User: My target is a DUF2007 domain-containing protein from Bacteroidales, possibly just one domain of it: MKDLKSKTLILRTYETLAEAMYDKQALEQGGIQSFLSDSTVVQLYPMFSSPFGGIKLHVFEHDEEAANKLLDEIHADEKP
My starting binder is a nanobody: QVQLQESGGGLVQAGGSLRLSCAASGSISSRNLRTWYRQAPGKQREWVATMISEDSLRYASSVEGRFTLSRDNAKNTVYLQMNSLKPEDTAVYYCNLLTRGGNYWGQGTQVTVSS

Computed backbone of the complex, before any changes:
Amino acid sequence: MKDLKSKTLILRTYETLAEAMYDKQALEQGGIQSFLSDSTVVQLYPMFSSPFGGIKLHVFEHDEEAANKLLDEIHADEKP
Amino acid sequence: QVQLQESGGGLVQAGGSLRLSCAASGSISSRNLRTWYRQAPGKQREWVATMISEDSLRYASSVEGRFTLSRDNAKNTVYLQMNSLKPEDTAVYYCNLLTRGGNYWGQGTQVTVSS
Repeated sequence: MKDLKSKTLILRTYETLAEAMYDKQALEQGGIQSFLSDSTVVQLYPMFSSPFGGIKLHVFEHDEEAANKLLDEIHADEKP
Repeated sequence: QVQLQESGGGLVQAGGSLRLSCAASGSISSRNLRTWYRQAPGKQREWVATMISEDSLRYASSVEGRFTLSRDNAKNTVYLQMNSLKPEDTAVYYCNLLTRGGNYWGQGTQVTVSS
């Protein structure tokens, strides 16, 4: 399982930074490292966010299954 | 409005055990994260363990095998059972509750492990 060059993948895509940050925080509080792409650019320059499907949440490939399980569980109630 | 109350901290000798409680008051969804963090003097706050659900628990590698999460749904309380305590576990332990409506913190409970 040791990978000197860790790969990441896009786990989820969001329309708003607020939604992305909630999921990022949830993953990190579950011990899963995650990253938002273009979040600073989107926050300061919204005009750069629209063409490619919004804000992207990335995780390391080896965390994909655990991350999906965690997010699926916290989103089971779609009206928090 | 949600309030968290930690309890169960104290002084214990190395090798001993303590059980921390994090009781939540107010109306909260069962779909929330209850997380324990700890902060030792002069160090950054450290993630310890998170209860995602009864069947989905995650632990920091430094405590795995020694600490166990559980909950009492009737009391809306999550417990952290800490066994085989080491002086390195000395810290203030904080409970956090993450919901879509807010991110809530308790005030902390001191755990001191003497050698």
How does it sit on the target?

Advisor: Every structure and binding effect here is computed; none is measured. Numbering runs sequentially along each chain, without an antibody scheme.

In CDR3, L98 lies against the target's helical Y22, Q25, A26 and Q29, N96 hydrogen-bonds to Q29, and R100 reaches Y22, H75 and P80. Framework W47 and CDR2's T50 and R58 hydrogen-bond to the target backbone at Q29 and G30. The binder's L33 and I52 cover another helical patch, formed by L70, E73 and I74, while its R31 rests on the target's loop residues A76 and D77.

This design is our first reference. Each trial mutates the reference, and only an improvement replaces it.

User: Does R58L reduce the binder's affinity for the target?

Advisor: No, predicted affinity stays about level. This CDR2 arginine hydrogen-bonds to the target's G30 backbone and touches I32, whereas leucine only rests against G30. Binder N103 gains a hydrogen bond to target Q25, which may offset the loss.

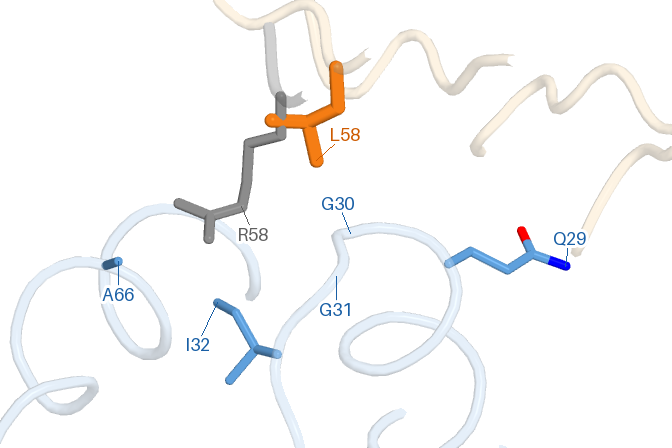
R58L near target Q29, G30, G31 and I32, with the old side chain gray, the new one orange and target residues blue. Here and below, any dashes link polar atoms that lie close in one sampled model; only those that persist from model to model count as bonds in the text.

User: Is the L98G variant predicted to bind more strongly?

Advisor: No, it is predicted to bind more weakly, and no reliable pose emerges. Glycine has no side chain to cover the target's Y22, Q25, A26 and Q29, so it probably leaves a gap and loosens CDR3.

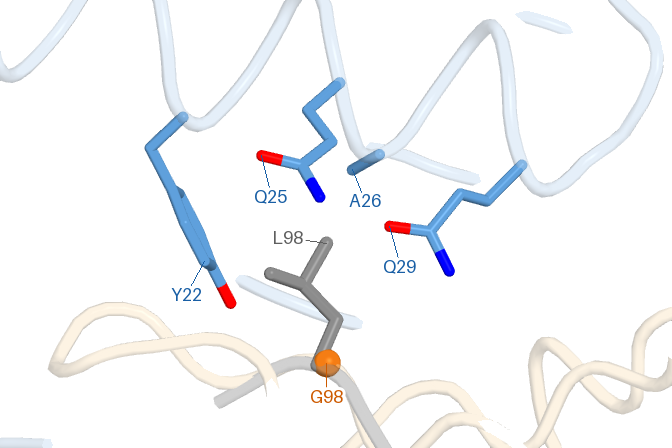
L98G laid onto the reference pose, beside target Y22, Q25, A26 and Q29.

User: Suppose I introduce S29P. What happens to binding?

Advisor: Predicted binding stays put. This CDR1 serine only grazes the target's D77 and proline makes no lasting contact, so there seems little to lose.

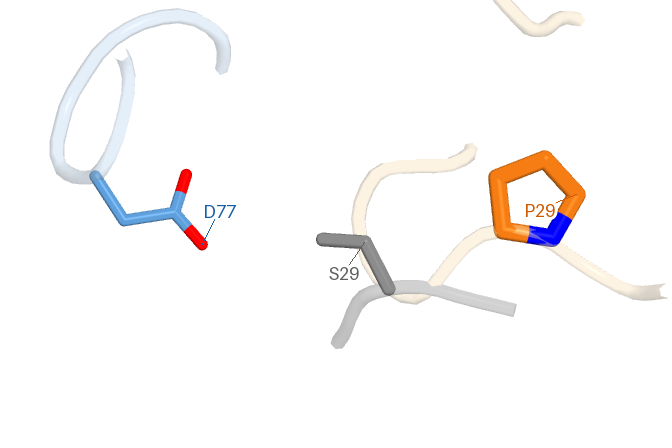
S29P beside target D77.

User: What is your verdict on L33E: a help, a hindrance or neither?

Advisor: Neither, as modelled. In CDR1, leucine touches the target's L70 and I74, while glutamate touches A26 and I74. A charge usually suits such nonpolar neighbors poorly, but glutamate's carbon stem may supply enough packing.

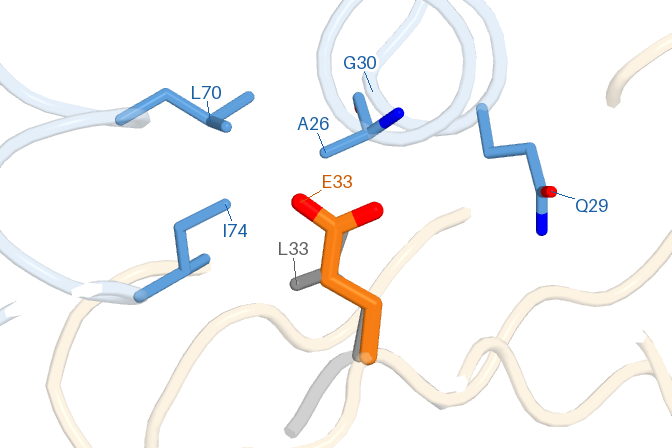
L33E among target A26, L70 and I74.

User: Good or bad for binding: S53L?

Advisor: Neither good nor bad, by prediction. At this CDR2 position, serine and leucine both merely brush the target's E73, so the added bulk finds little to grip.

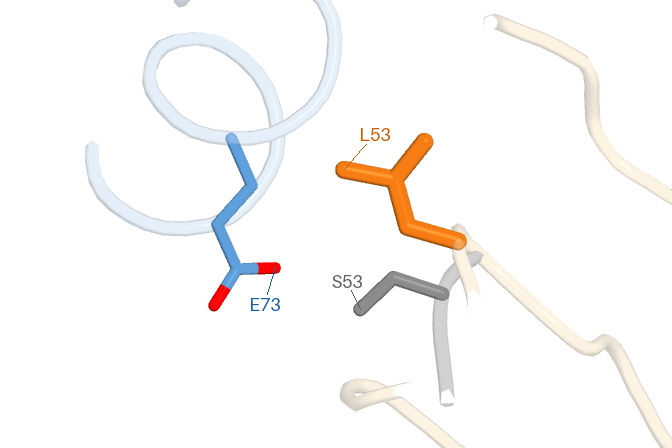
S53L near target E73, with the old binder laid onto the new pose.

User: True or false: combining N96Q, L98K and T99S would outperform the reference.

Advisor: False, it is expected to underperform, and its placement is uncertain. These CDR3 mutations alter N96's hydrogen-bonding group at target Q29, put a charge where L98 packs, and trim the peripheral T99. Lysine is a plausible culprit, but the effects cannot be separated.

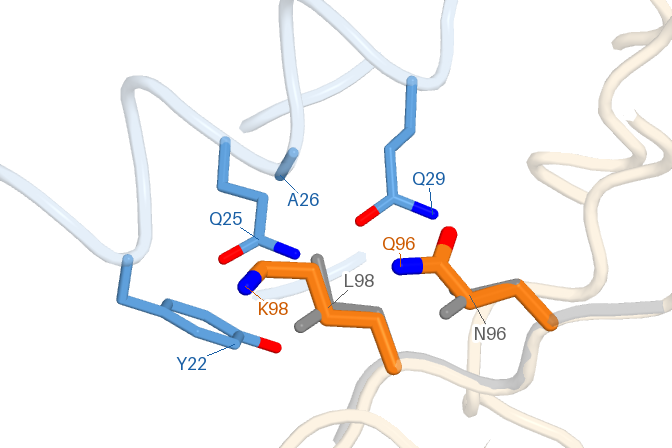
L98K and N96Q laid onto the reference pose, near target Y22, Q25, A26 and Q29.

User: Does T99Q reduce affinity?

Advisor: No, it raises predicted affinity greatly, and this variant becomes the reference. Local contacts don't explain it, since threonine and glutamine both just skim the target's Y22. Elsewhere, binder R31 gains a salt bridge to E73, R34 meets L70, and Y37 hydrogen-bonds to the E28 backbone, though L33 leaves I74 and I52 leaves E73. Glutamine may act indirectly, through how CDR3 settles.

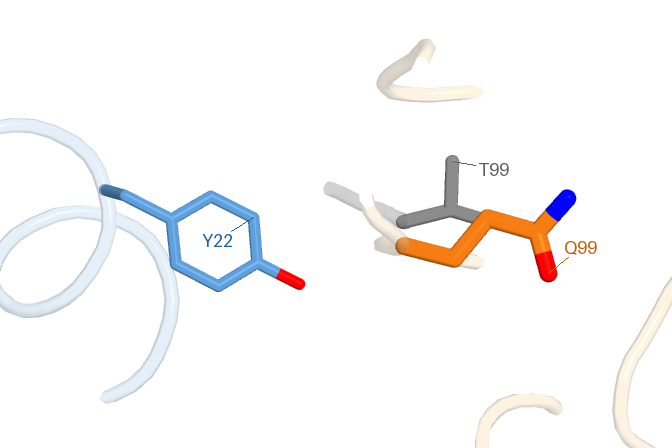
T99Q beside target Y22.

User: Is S53I predicted to bind more strongly than this new reference?

Advisor: No, it appears comparable. Serine now rests against the target's E73 and isoleucine does likewise, while binder S56 loses its contact with K69. A nonpolar side chain presumably has little to offer a carboxylate.

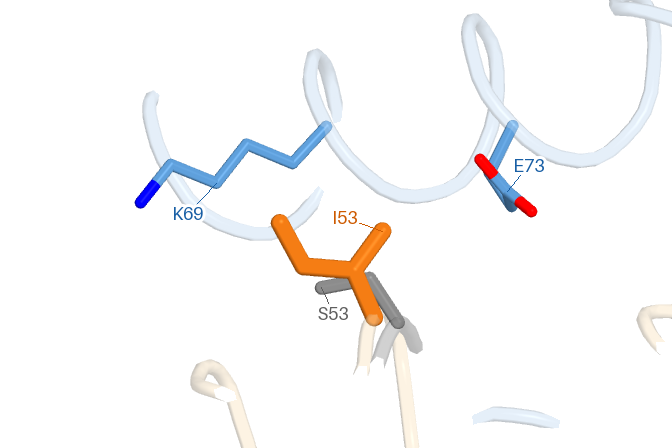
S53I near target K69 and E73.

User: What happens to binding if I introduce L98F?

Advisor: Computed binding holds steady. Phenylalanine covers the same target residues as leucine: Y22, Q25, A26 and Q29. Binder T50 loses its hydrogen bond to the Q29 backbone. The patch seems to accept a larger hydrophobic group without rewarding it.

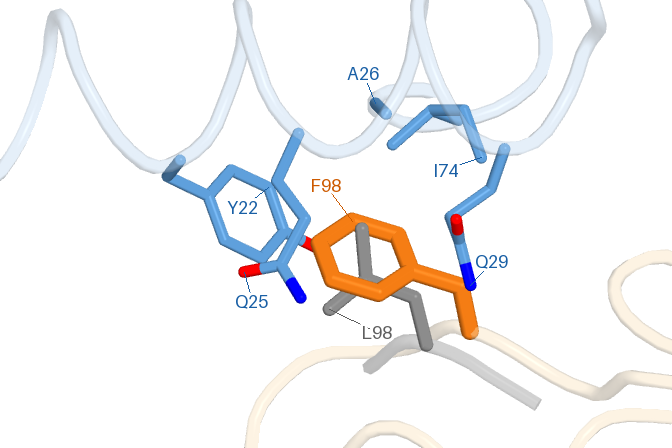
L98F against target Y22, Q25, A26 and Q29.

User: Is R58I a help, a hindrance or neither?

Advisor: A large hindrance, in the prediction. In this reference, arginine hydrogen-bonds to the backbone of target G30 and G31 and touches I32. Isoleucine keeps only a contact with G30, the pose shifts, and binder R31 loses its salt bridge to E73. R58L was tolerated before T99Q, so either the present pose depends more on arginine or isoleucine's branching near the backbone fits poorly.

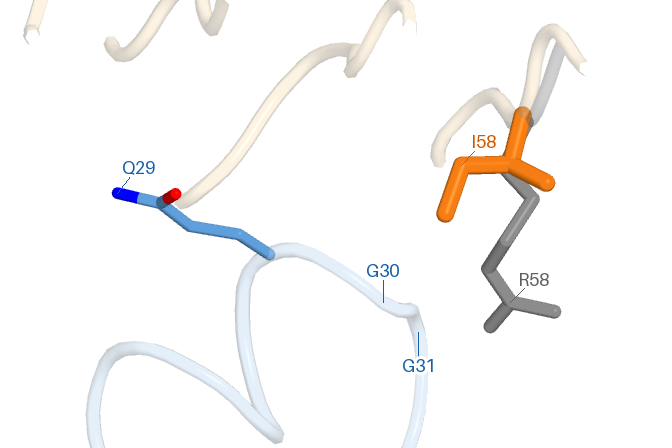
R58I near target Q29, G30 and G31, with the old binder laid onto the new pose.

User: Good or bad: N96F, L98N and N103Q together?

Advisor: Bad for predicted binding. F96 still touches the target's Q29 but cannot hydrogen-bond to it. N98 bonds to Q29 but gives up leucine's broad packing, and Q103 turns a faint contact into a hydrogen bond with Q25. Binder T35 and Y37 also lose bonds to the target backbone. The new polar contacts apparently fall short, though no single mutation can be blamed.

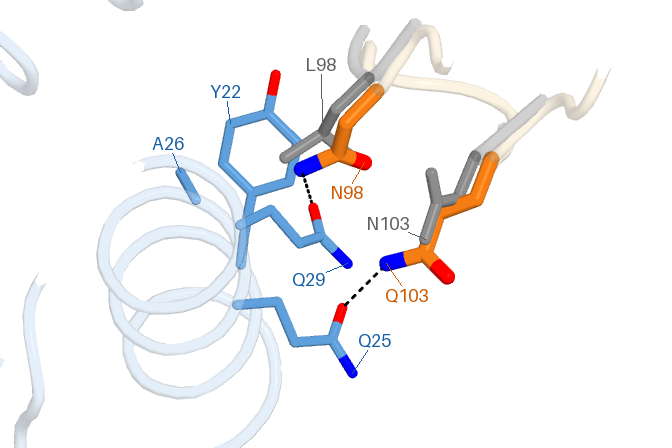
L98N and N103Q near target Y22, Q25, A26 and Q29.

User: True or false: S53E would outperform the reference.

Advisor: False, the two are predicted to tie. Glutamate keeps serine's contact with the target's E73 but brings like charges together. Its flexibility and surrounding water may soften the repulsion.

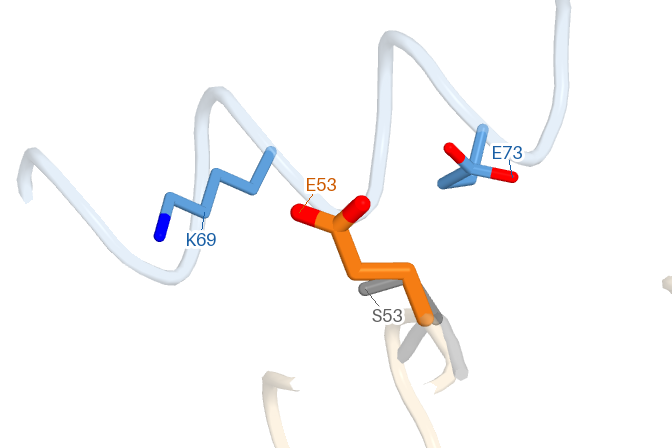
S53E near target K69 and E73.

User: Do R31H, R34V and L98M together reduce affinity?

Advisor: Yes, predicted affinity drops sharply. In CDR1, H31 keeps the hydrogen bond to the target's E73 backbone but loses arginine's salt bridges to E73 and D77, and V34 no longer reaches L70. M98 preserves leucine's contacts. That points toward the lost arginines, especially as histidine is mostly uncharged, but neither is tested alone.

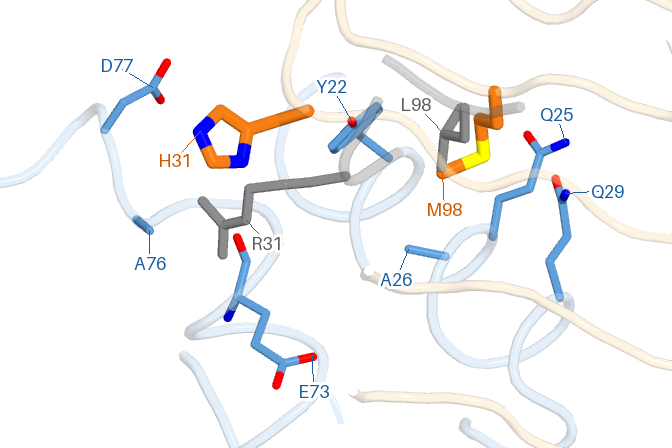
L98M and R31H with target Y22, Q29, E73 and D77.

User: Is a variant with N32E, S53I and N96D predicted to bind more strongly?

Advisor: No, it appears to bind far more weakly, with no dependable pose. In the reference, CDR1's N32 grazes target I74, S53 touches E73 and N96 hydrogen-bonds to Q29. S53I alone was neutral, so suspicion falls on the added negative charges, which this acidic target may repel.

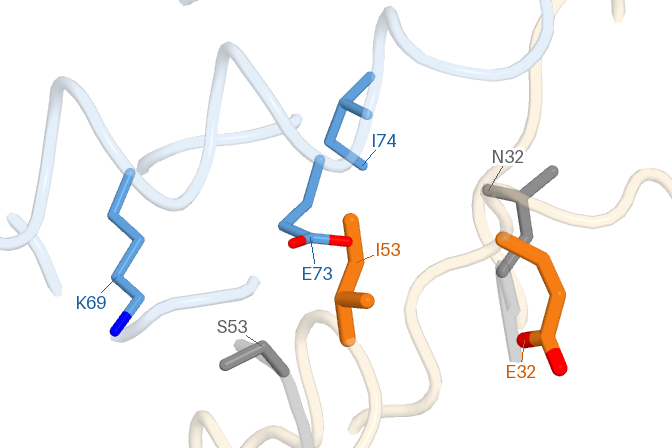
S53I and N32E laid onto the reference pose, near target K69, E73 and I74.

User: And if I introduce R58V, what happens to binding?

Advisor: Predicted binding decreases. Valine hardly reaches the target's Q29 and G30, and its side chain cannot replace arginine's hydrogen bonds. As with isoleucine, the pose shifts and binder R31 loses its salt bridge to E73, suggesting that R58 helps hold this orientation.

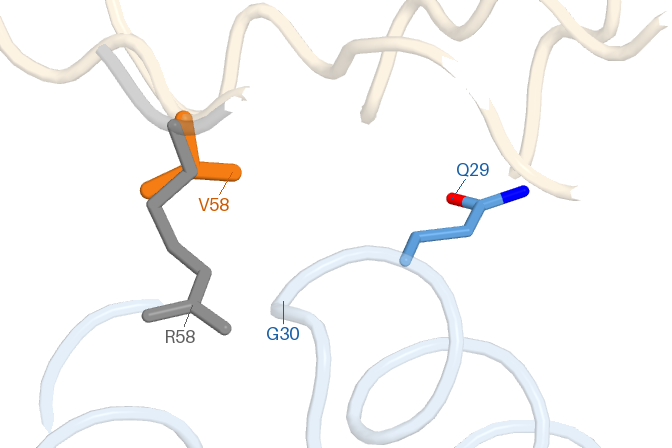
R58V near target Q29 and G30, with the old binder laid onto the new pose.

User: What is your verdict on L33V, T50A and S56Y together?

Advisor: A help, as modelled, and this variant becomes the reference. In CDR2, S56 only touches the target's K69, whereas tyrosine lies across K69 and L70 and hydrogen-bonds to the A66 backbone. A50 gives up threonine's bond to the Q29 backbone, and V33 grazes Q29 and I74 where leucine had no stable contact. Binder Y37, S53 and R100 gain hydrogen bonds to Q29, E73 and H75 respectively, while R34 leaves L70. Tyrosine is an appealing explanation, but the gain belongs to the set.

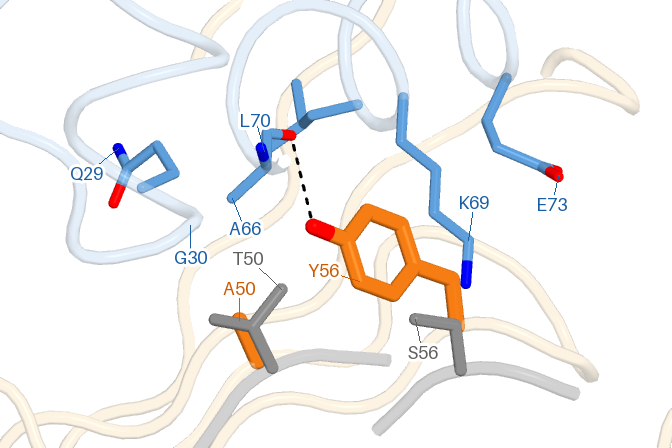
S56Y and T50A near target Q29, G30, A66, K69 and L70, with the old binder laid onto the new pose.

User: Good or bad for binding: Y56L?

Advisor: Bad, by prediction. Leucine still contacts the target's K69 and L70 and adds E73, but the hydrogen bond to A66 goes, as does binder Y37's hold on Q29. Hydrophobic bulk alone seems not to replace tyrosine's ring and hydroxyl.

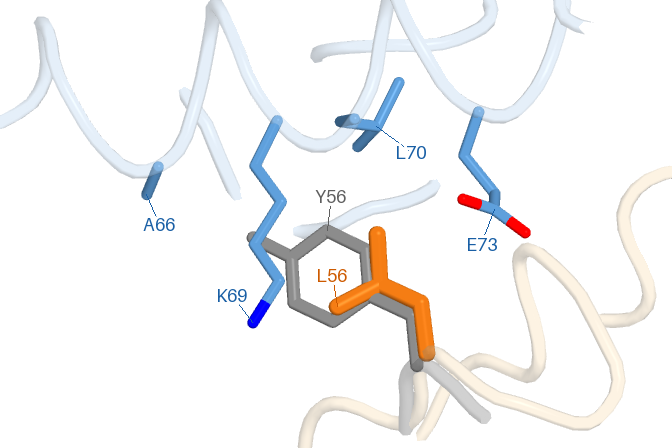
Y56L beside target A66, K69, L70 and E73.

User: Which design comes out best overall?

Advisor: The one carrying L33V, T50A, S56Y and T99Q: QVQLQESGGGLVQAGGSLRLSCAASGSISSRNVRTWYRQAPGKQREWVAAMISEDYLRYASSVEGRFTLSRDNAKNTVYLQMNSLKPEDTAVYYCNLLQRGGNYWGQGTQVTVSS
It is predicted to bind far better than the start, with moderate confidence in the modelled interface.

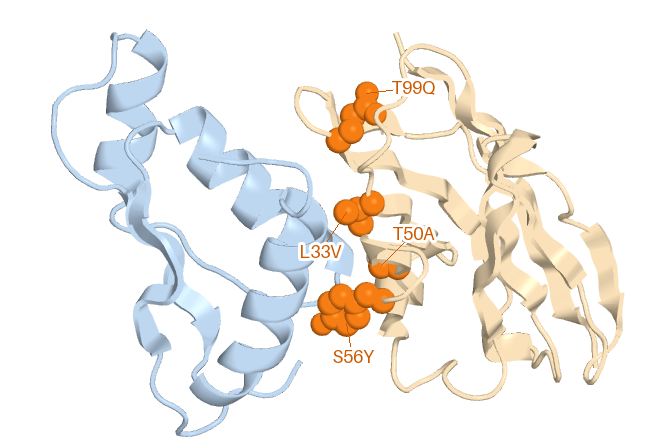
The final complex, with the target pale blue, the binder pale orange and side chains that differ from the start as orange spheres.

User: So what does this target want from a binder?

Advisor: The predictions favor a sizable hydrophobic side chain at binder position 98, leucine or phenylalanine, over the target's Y22, Q25, A26 and Q29. They favor hydrogen-bonding groups around the target's Q29 and G30, supplied by T35, Y37, W47, N96 and R58. Tyrosine beats leucine at 56, beside target A66, K69 and L70, and glutamine beats threonine at 99, probably indirectly.

Positive charge appears to suit the target's acidic residues: binder R31 pairs with E73 and D77, and R100 with E19 and E78. Position 53 tolerates varied side chains, as did 29 and 33 in the limited early trials.

The predictions argue against glycine at 98 and against isoleucine or valine at 58. Less firmly, since the evidence comes from combined mutations, they discourage polar residues at 98, replacing N96, removing the CDR1 arginines, and adding acidic residues at 32 and 96.